Q: What is the starting design, and how does it sit?

The target, a Prevotellaceae alpha-D-phosphohexomutase C-terminal domain-containing protein: MALFLTGLAKKKCKVSELRATFPNYTIAKNRIDLTPDTDIDAILHNIKDIYANDSNATVNDIDGVKIDFPDSWVHLRKSNTEPIIRVYSEAATIEQADALAKKITDIVN

The starting nanobody, numbered sequentially: EVQLVESGGGLVQTGDSLRLSCAASGSDLSDDAMAWFRQAPGKQRELVARVSSDGTANYADFAKVRFTISRDTAKQTVYLQMSSLRPEDTAVYYCAVIRGPDLYWGQGTQVTVSS

Predicted starting complex, target first:
Amino acid sequence: MALFLTGLAKKKCKVSELRATFPNYTIAKNRIDLTPDTDIDAILHNIKDIYANDSNATVNDIDGVKIDFPDSWVHLRKSNTEPIIRVYSEAATIEQADALAKKITDIVN
Amino acid sequence: EVQLVESGGGLVQTGDSLRLSCAASGSDLSDDAMAWFRQAPGKQRELVARVSSDGTANYADFAKVRFTISRDTAKQTVYLQMSSLRPEDTAVYYCAVIRGPDLYWGQGTQVTVSS
């Protein structure tokens, strides 16, 4: 939305009829494979606590843990059918979405 | 680049207190949160306490009563005062800076609590 227009203004493009281009935000789908004895709820609770009350993040724990950053988000939830945590993320590019997922999943180790 | 150095760990007995310190350098952290994590052998790294840039502190449930986090913004230093230590508090304690989705880690300091 309005945040994406800042880049065009800083380039001093005065002559051409360039239209503001919104980046096509991309969702990456990742997963954390776990052993059956891993406490998935404790992992999700720990990730929630890291970002709770952070001024640069908004945490929602209604369905797993979703963390919204100013221009991206990551959502972790347990699977009902497999011993995994599903990790979905969205950012301006697929590469950035995958990088965000990796940063968060590396906390789990 | 953020550099974090923990100190204050050691071997203590059940019931003792320890104060951990973490000095940060290499970047201005005035807008970042600082935190303590711990990792016991064979367990996952877990948050102990976090202090926001405005001084607001949050604690894991196990830490709420016995531990206090604080920061000295002028020195870019975060502290963890631990009291009534128990053998289950034995872990490597890591200092961290939380900057958006990024975490920057110290090398850790060992705390060992004997019975």
């Amino acid at each position: 939305m309005a945040l994406f227009l800042t880049g065009l203004a800083k380039k001093k493009c005065k002559v051409s009829e360039l239209r503001a281009t919104f980046p096509n935000y991309t969702i990456a789908k990742n997963r954390i494979d776990l052993t059956p004895d891993t406490d998935i709820d404790a992992i999700l609770h720990n990730i929630k606590d890291i970002y709770a009350n952070d001024s640069n993040a908004t945490v929602n724990d209604i369905d797993g843990v979703k963390i919204d950053f100013p221009d991206s988000w990551v959502h972790l939830r347990k699977s009902n059918t497999e011993p995994i945590i599903r990790v979905y993320s969205e950012a301006a590019t697929i590469e950035q979405a995958d990088a965000l997922a990796k940063k968060i999943t590396d906390i789990v180790n | 680049e953020v550099q974090l150095v923990e100190s204050g760990g050691g071997l203590v007995q059940t019931g003792d207190s320890l104060r951990l310190s973490c000095a940060a350098s290499g970047s201005d952290l005035s807008d970042d949160a600082m935190a303590w994590f711990r990792q016991a052998p064979g367990k996952q790294r877990e948050l102990v306490a976090r202090v926001s840039s405005d001084g607001t502190a949050n604690y894991a449930d196990f830490a709420k009563v016995r531990f206090t986090i604080s920061r000295d913004t002028a020195k870019q230093t975060v502290y963890l005062q631990m009291s009534s230590l128990r053998p289950e508090d034995t872990a490597v304690y890591y200092c961290a800076v939380i900057r958006g989705p990024d975490l920057y880690w110290g090398q850790g300091t060992q705390v060992t609590v004997s019975s």

A: Its framework residues Phe37, Gln44, Arg45 and Leu47 lie along the target helix spanning Ile43 to Ile50. Arg50 in CDR2 hydrogen-bonds to the target backbone, while CDR3 reaches target Tyr51, Phe69 and a second helix bearing Leu100, Lys103 and Ile107. All structures and outcomes here are computed, not measured.

Q: Binder Asn58 grazes target Ala52 and Asn53. Pro101 bonds through its backbone to target Tyr51 and rests on Phe69 and Leu100. Is Asn58Trp with Pro101Met a gain, a loss or neutral?

A: A large predicted loss. No reliable pose emerges, so neither edit can be singled out.

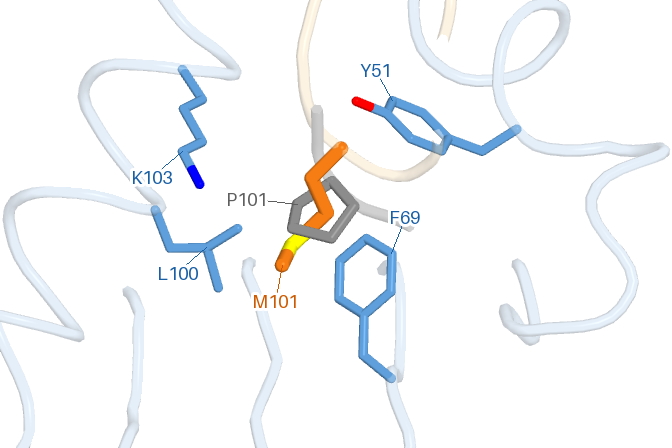
Pro101Met near target Tyr51, Phe69 and Leu100, with the old side chain gray, the new one orange and the target blue. Each close-up shows one of several predicted models, with close polar atoms joined by dashes; the text goes by what most predictions agree on, which may be fewer bonds.

Q: Binder Arg50 bonds to the backbone of target Ile50 and Ala52, and Ser52 brushes Asn53. What would you expect from Arg50Ala with Ser52Leu?

A: Expect weaker binding. The placement is uncertain, but alanine cannot supply those hydrogen bonds, which may matter.

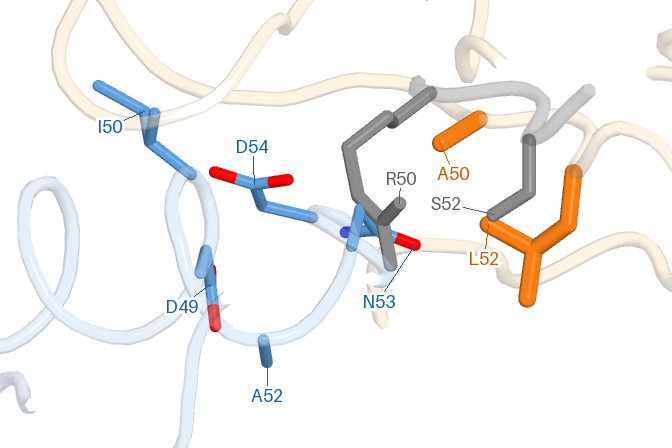
Arg50Ala and Ser52Leu near target Ile50, Ala52 and Asn53.

Q: In CDR3, Ile98 leans on target Tyr51, and Gly100 skims Tyr51 and Phe69. Does Ile98Leu with Gly100Arg make the binder stickier?

A: No, it is predicted to be far less sticky, with no dependable pose. Arginine may be too bulky for the glycine's spot.

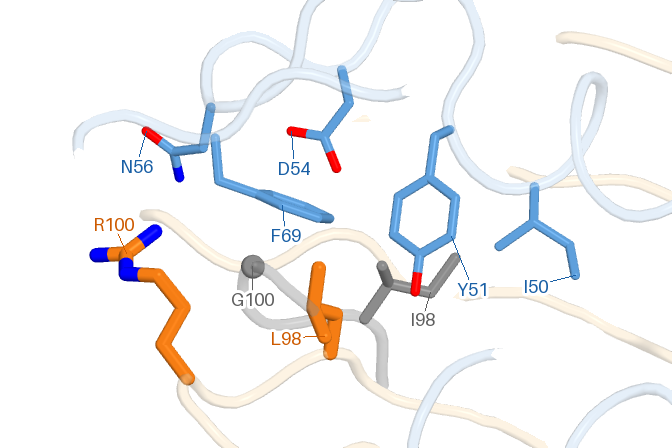
Ile98Leu and Gly100Arg laid onto the earlier pose, near target Tyr51 and Phe69.

Q: Asp31 in CDR1 grazes target Asn56, and Arg50 holds the backbone of target Ile50 and Ala52. Is Asp31Asn with Arg50Lys better, worse or equivalent?

A: Much better in the predictions, and it becomes the running best. Lys50 bonds to the backbone of target Asp49, Ile50 and Ala52, and both it and Ile98 pack against target Ile50. Its compact charged tip plausibly suits the carbonyls exposed at the helix end. Asn31 makes no lasting contact, though it could still contribute.

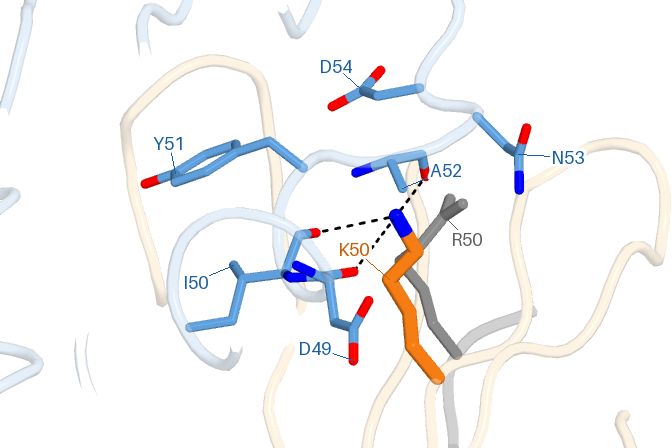
Arg50Lys near target Asp49, Ile50 and Ala52.

Q: Binder Pro101 sits against target Tyr51, Phe69 and Leu100, and binder Leu103 against target Ile107. Is binding lower or higher after Pro101Ile with Leu103Tyr?

A: Predicted binding is far lower than the running best's. No clear pose shows why.

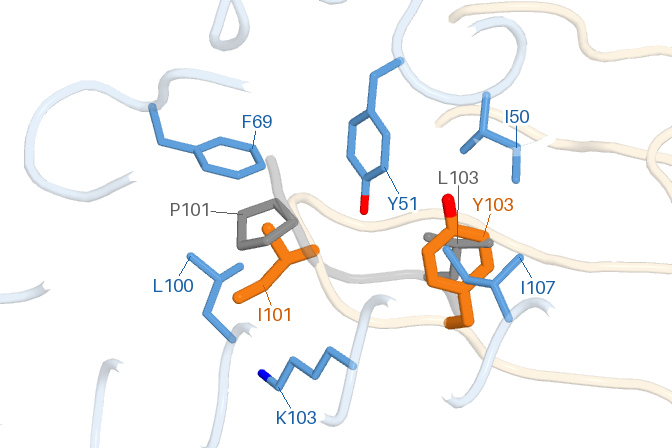
Pro101Ile and Leu103Tyr near target Tyr51, Phe69 and Ile107.

Q: In the running best, Ser52 bonds to target Asn53's backbone, and Ile98 touches target Ile50 and Tyr51. Is Ser52Gly with Ile98Leu neutral?

A: No, it is predicted to be detrimental. Leu98 keeps both contacts, but Gly52 loses the hydrogen bond, which may account for some of the drop.

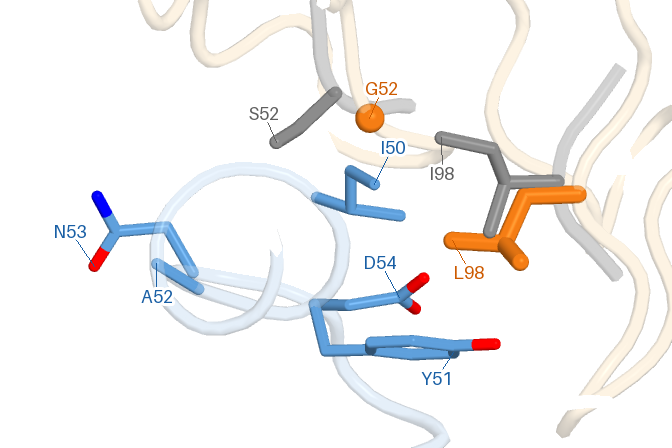
Ser52Gly and Ile98Leu near target Ile50, Tyr51 and Asn53.

Q: Met34 in CDR1 has no steady target contact, while Lys50 makes its three backbone bonds. How would you label Met34Phe with Lys50Arg?

A: A large computed loss. Arg50 bonds only to target Ile50, and Ile98 leaves target Tyr51. Arginine's broad tip may fit less well, although Phe34 could also disturb the nanobody's core.

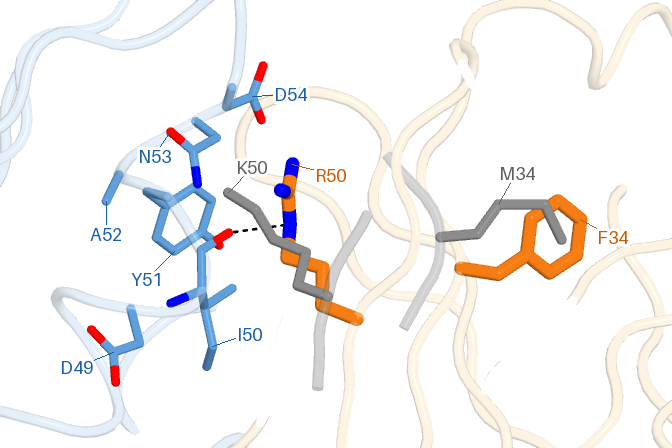
Met34Phe and Lys50Arg near target Asp49, Ile50 and Ala52.

Q: Ser53 in CDR2 has no lasting contact, and Pro101 meets target Tyr51, Phe69 and Leu100. What should we expect from Ser53Gln with Pro101Ile?

A: Expect roughly unchanged binding, so the running best stays. Gln53 bonds to target Ser55, and Gln44 to target Val108. Ile101 keeps the backbone bond and adds packing on target Tyr51, Lys103 and Ile104, without a net benefit. Isoleucine seems tolerable here, casting suspicion on Leu103Tyr in the earlier pairing.

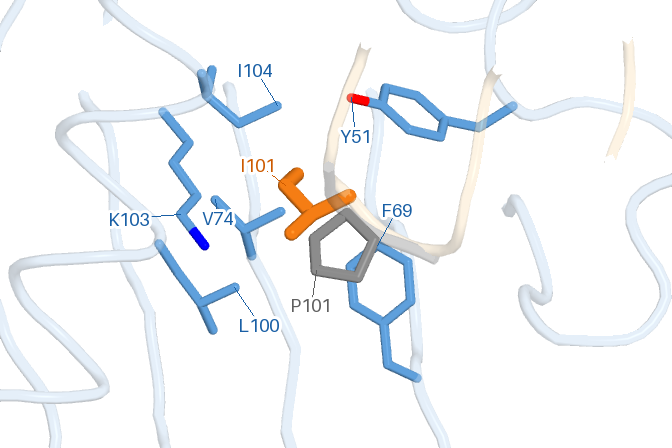
Pro101Ile near target Tyr51, Phe69, Leu100, Lys103 and Ile104.

Q: Binder Ser52 bonds to target Asn53, and Gly100 lightly touches target Tyr51, Asp54 and Phe69. Is Ser52Asp with Gly100Asp stickier?

A: No, it is modelled as much less sticky, without a trustworthy pose. Asp100 might be unwelcome beside aromatic rings and the target's own negative Asp54.

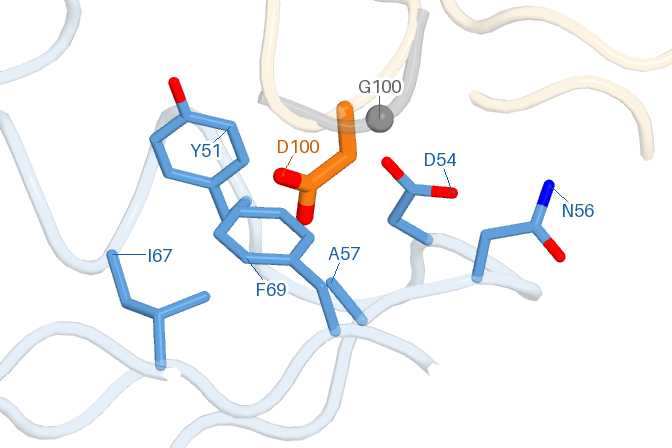
Gly100Asp laid onto the earlier pose, near target Tyr51, Asp54 and Phe69.

Q: From those same contacts, how does Ser52Asp with Gly100Ala compare?

A: It is a better binder by prediction, and the new running best, keeping Asn31 and Lys50. Ala100 packs on target Tyr51, and Arg45 gains bonds to the backbone of target Asp106 and Ile107. Binder Leu47, Asp52 and Asn58 lose hydrogen bonds, and Ile98 leaves target Tyr51.

This design differs from the previous one only at position 100, so alanine is clearly favored over aspartate there, probably because a methyl group fits against the ring. Asp52's own effect is unknown.

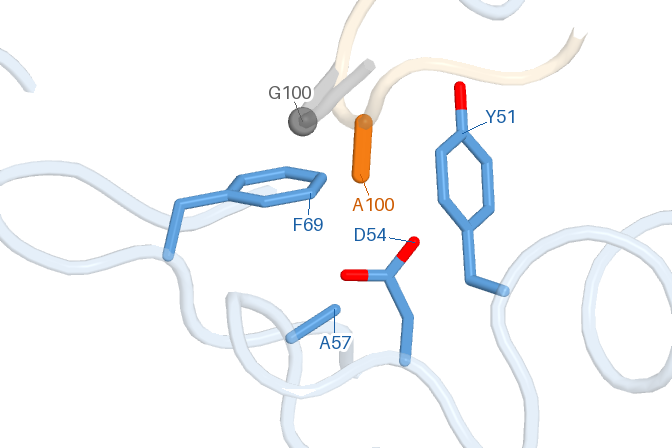
Gly100Ala near target Tyr51, Asp54 and Phe69.

Q: Binder Ile98 now rests on target Ile50, and Pro101 still meets target Tyr51, Phe69 and Leu100. Does Ile98Leu with Pro101Trp lower or raise binding?

A: It lowers predicted binding sharply, and no pose is convincing. Tryptophan may overfill the site, though Leu98 has appeared only in weaker designs.

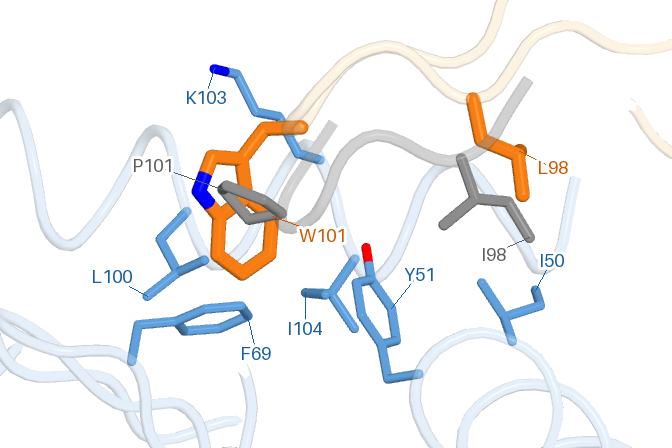
Ile98Leu and Pro101Trp near target Ile50, Tyr51 and Phe69.

Q: Lys50 holds the target's helix end, and Pro101 has those same contacts. Is Lys50Arg with Pro101Val neutral?

A: No, it is computed to be very detrimental. With the pose unresolved, the two effects cannot be separated.

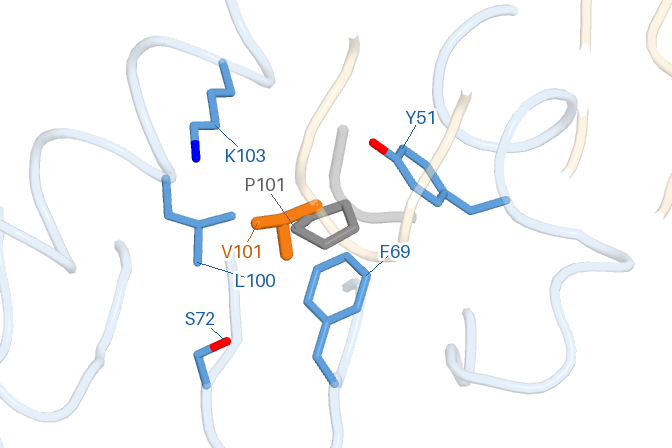
Pro101Val near target Tyr51, Phe69 and Leu100.

Q: Binder Ile98 touches target Ile50, and Ala100 touches target Tyr51. Is Ile98Val with Ala100Met a gain, a loss or neutral?

A: A large predicted loss. Both contacts survive and Met100 also reaches target Asp54, so the contacts do not explain it.

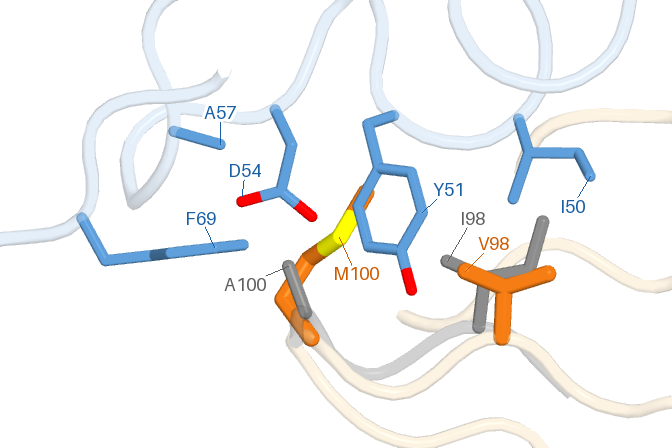
Ile98Val and Ala100Met near target Ile50, Tyr51 and Asp54.

Q: Binder Ala100 lies on target Tyr51, and Asp102 forms a salt bridge with target Lys103. What do you expect from Ala100Trp with Asp102Thr?

A: Expect much weaker binding, with no settled pose. Crowding at position 100 or the missing charge pair could be responsible.

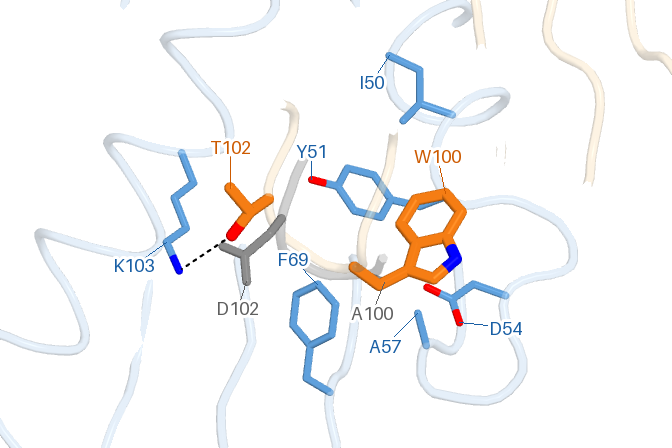
Ala100Trp and Asp102Thr near target Tyr51, Phe69 and Lys103.

Q: Binder Lys50 bonds to target Asp49, Ile50 and Ala52, while Asn58 brushes target Asn53. Does Lys50Arg with Asn58Asp add stickiness?

A: No, predicted stickiness falls steeply. Asp58 still only brushes target Asn53, and Ala100 reaches target Asp54. Arg50 loses the bond to target Asp49 and the packing on Ile50, and Arg45 loses its bonds to target Asp106 and Ile107. This again suggests lysine fits better.

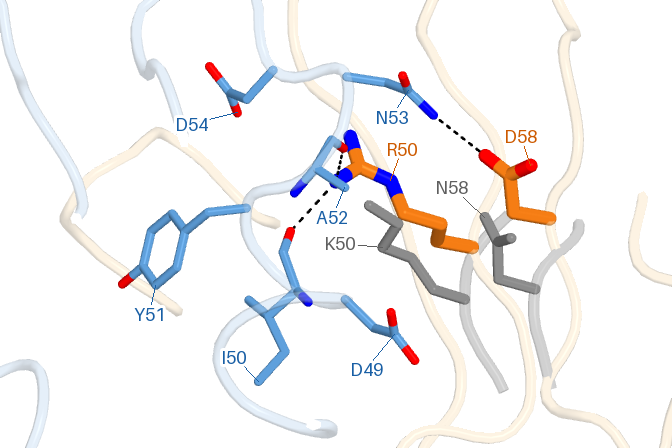
Lys50Arg and Asn58Asp near target Asp49, Ile50 and Asn53.

Q: Binder Lys50 bonds to the helix end, and Asp102 pairs with target Lys103. Is Lys50Leu with Asp102Trp better, worse or equivalent?

A: Far worse by prediction, with no credible pose. Both charged groups are gone, which likely costs the backbone bonds and the salt bridge.

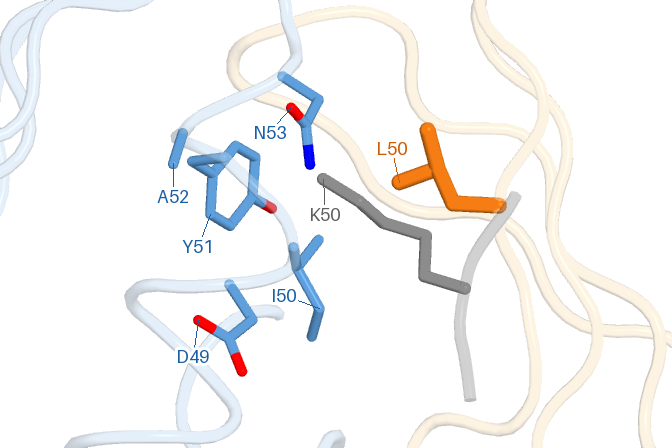
Lys50Leu near target Asp49, Ile50 and Ala52.

Q: Which design is best overall?

A: The one carrying Asp31Asn, Arg50Lys, Ser52Asp and Gly100Ala. It is predicted to bind far better than the start, with moderate confidence in its interface.

Its sequence: EVQLVESGGGLVQTGDSLRLSCAASGSDLSNDAMAWFRQAPGKQRELVAKVDSDGTANYADFAKVRFTISRDTAKQTVYLQMSSLRPEDTAVYYCAVIRAPDLYWGQGTQVTVSS

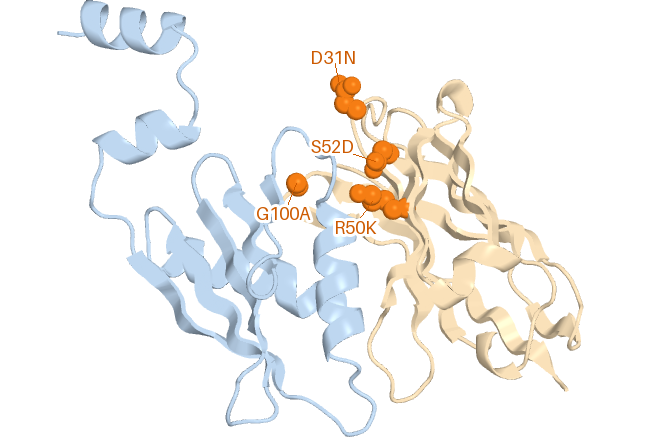
The whole final complex, with the target pale blue, the binder pale orange and the changed side chains as orange spheres.

Q: What does this target want from a binder?

A: The predictions favor lysine at binder position 50, bonding to the backbone of target Asp49, Ile50 and Ala52. Hydrophobic Phe37, Ile98 and Leu103 surround target Ile50, while framework Gln44, Arg45 and Leu47 hold the neighboring helices and the target's tail.

In CDR3, they favor a small alanine at 100 against target Tyr51, proline or perhaps isoleucine at 101 over target Phe69 and Leu100, and aspartate at 102 facing target Lys103.

They discourage replacing Lys50, Ile98 or Asp102, putting bulk or charge at 100, and adding large aromatics to CDR3. Because the edits came in pairs, these preferences are inferences.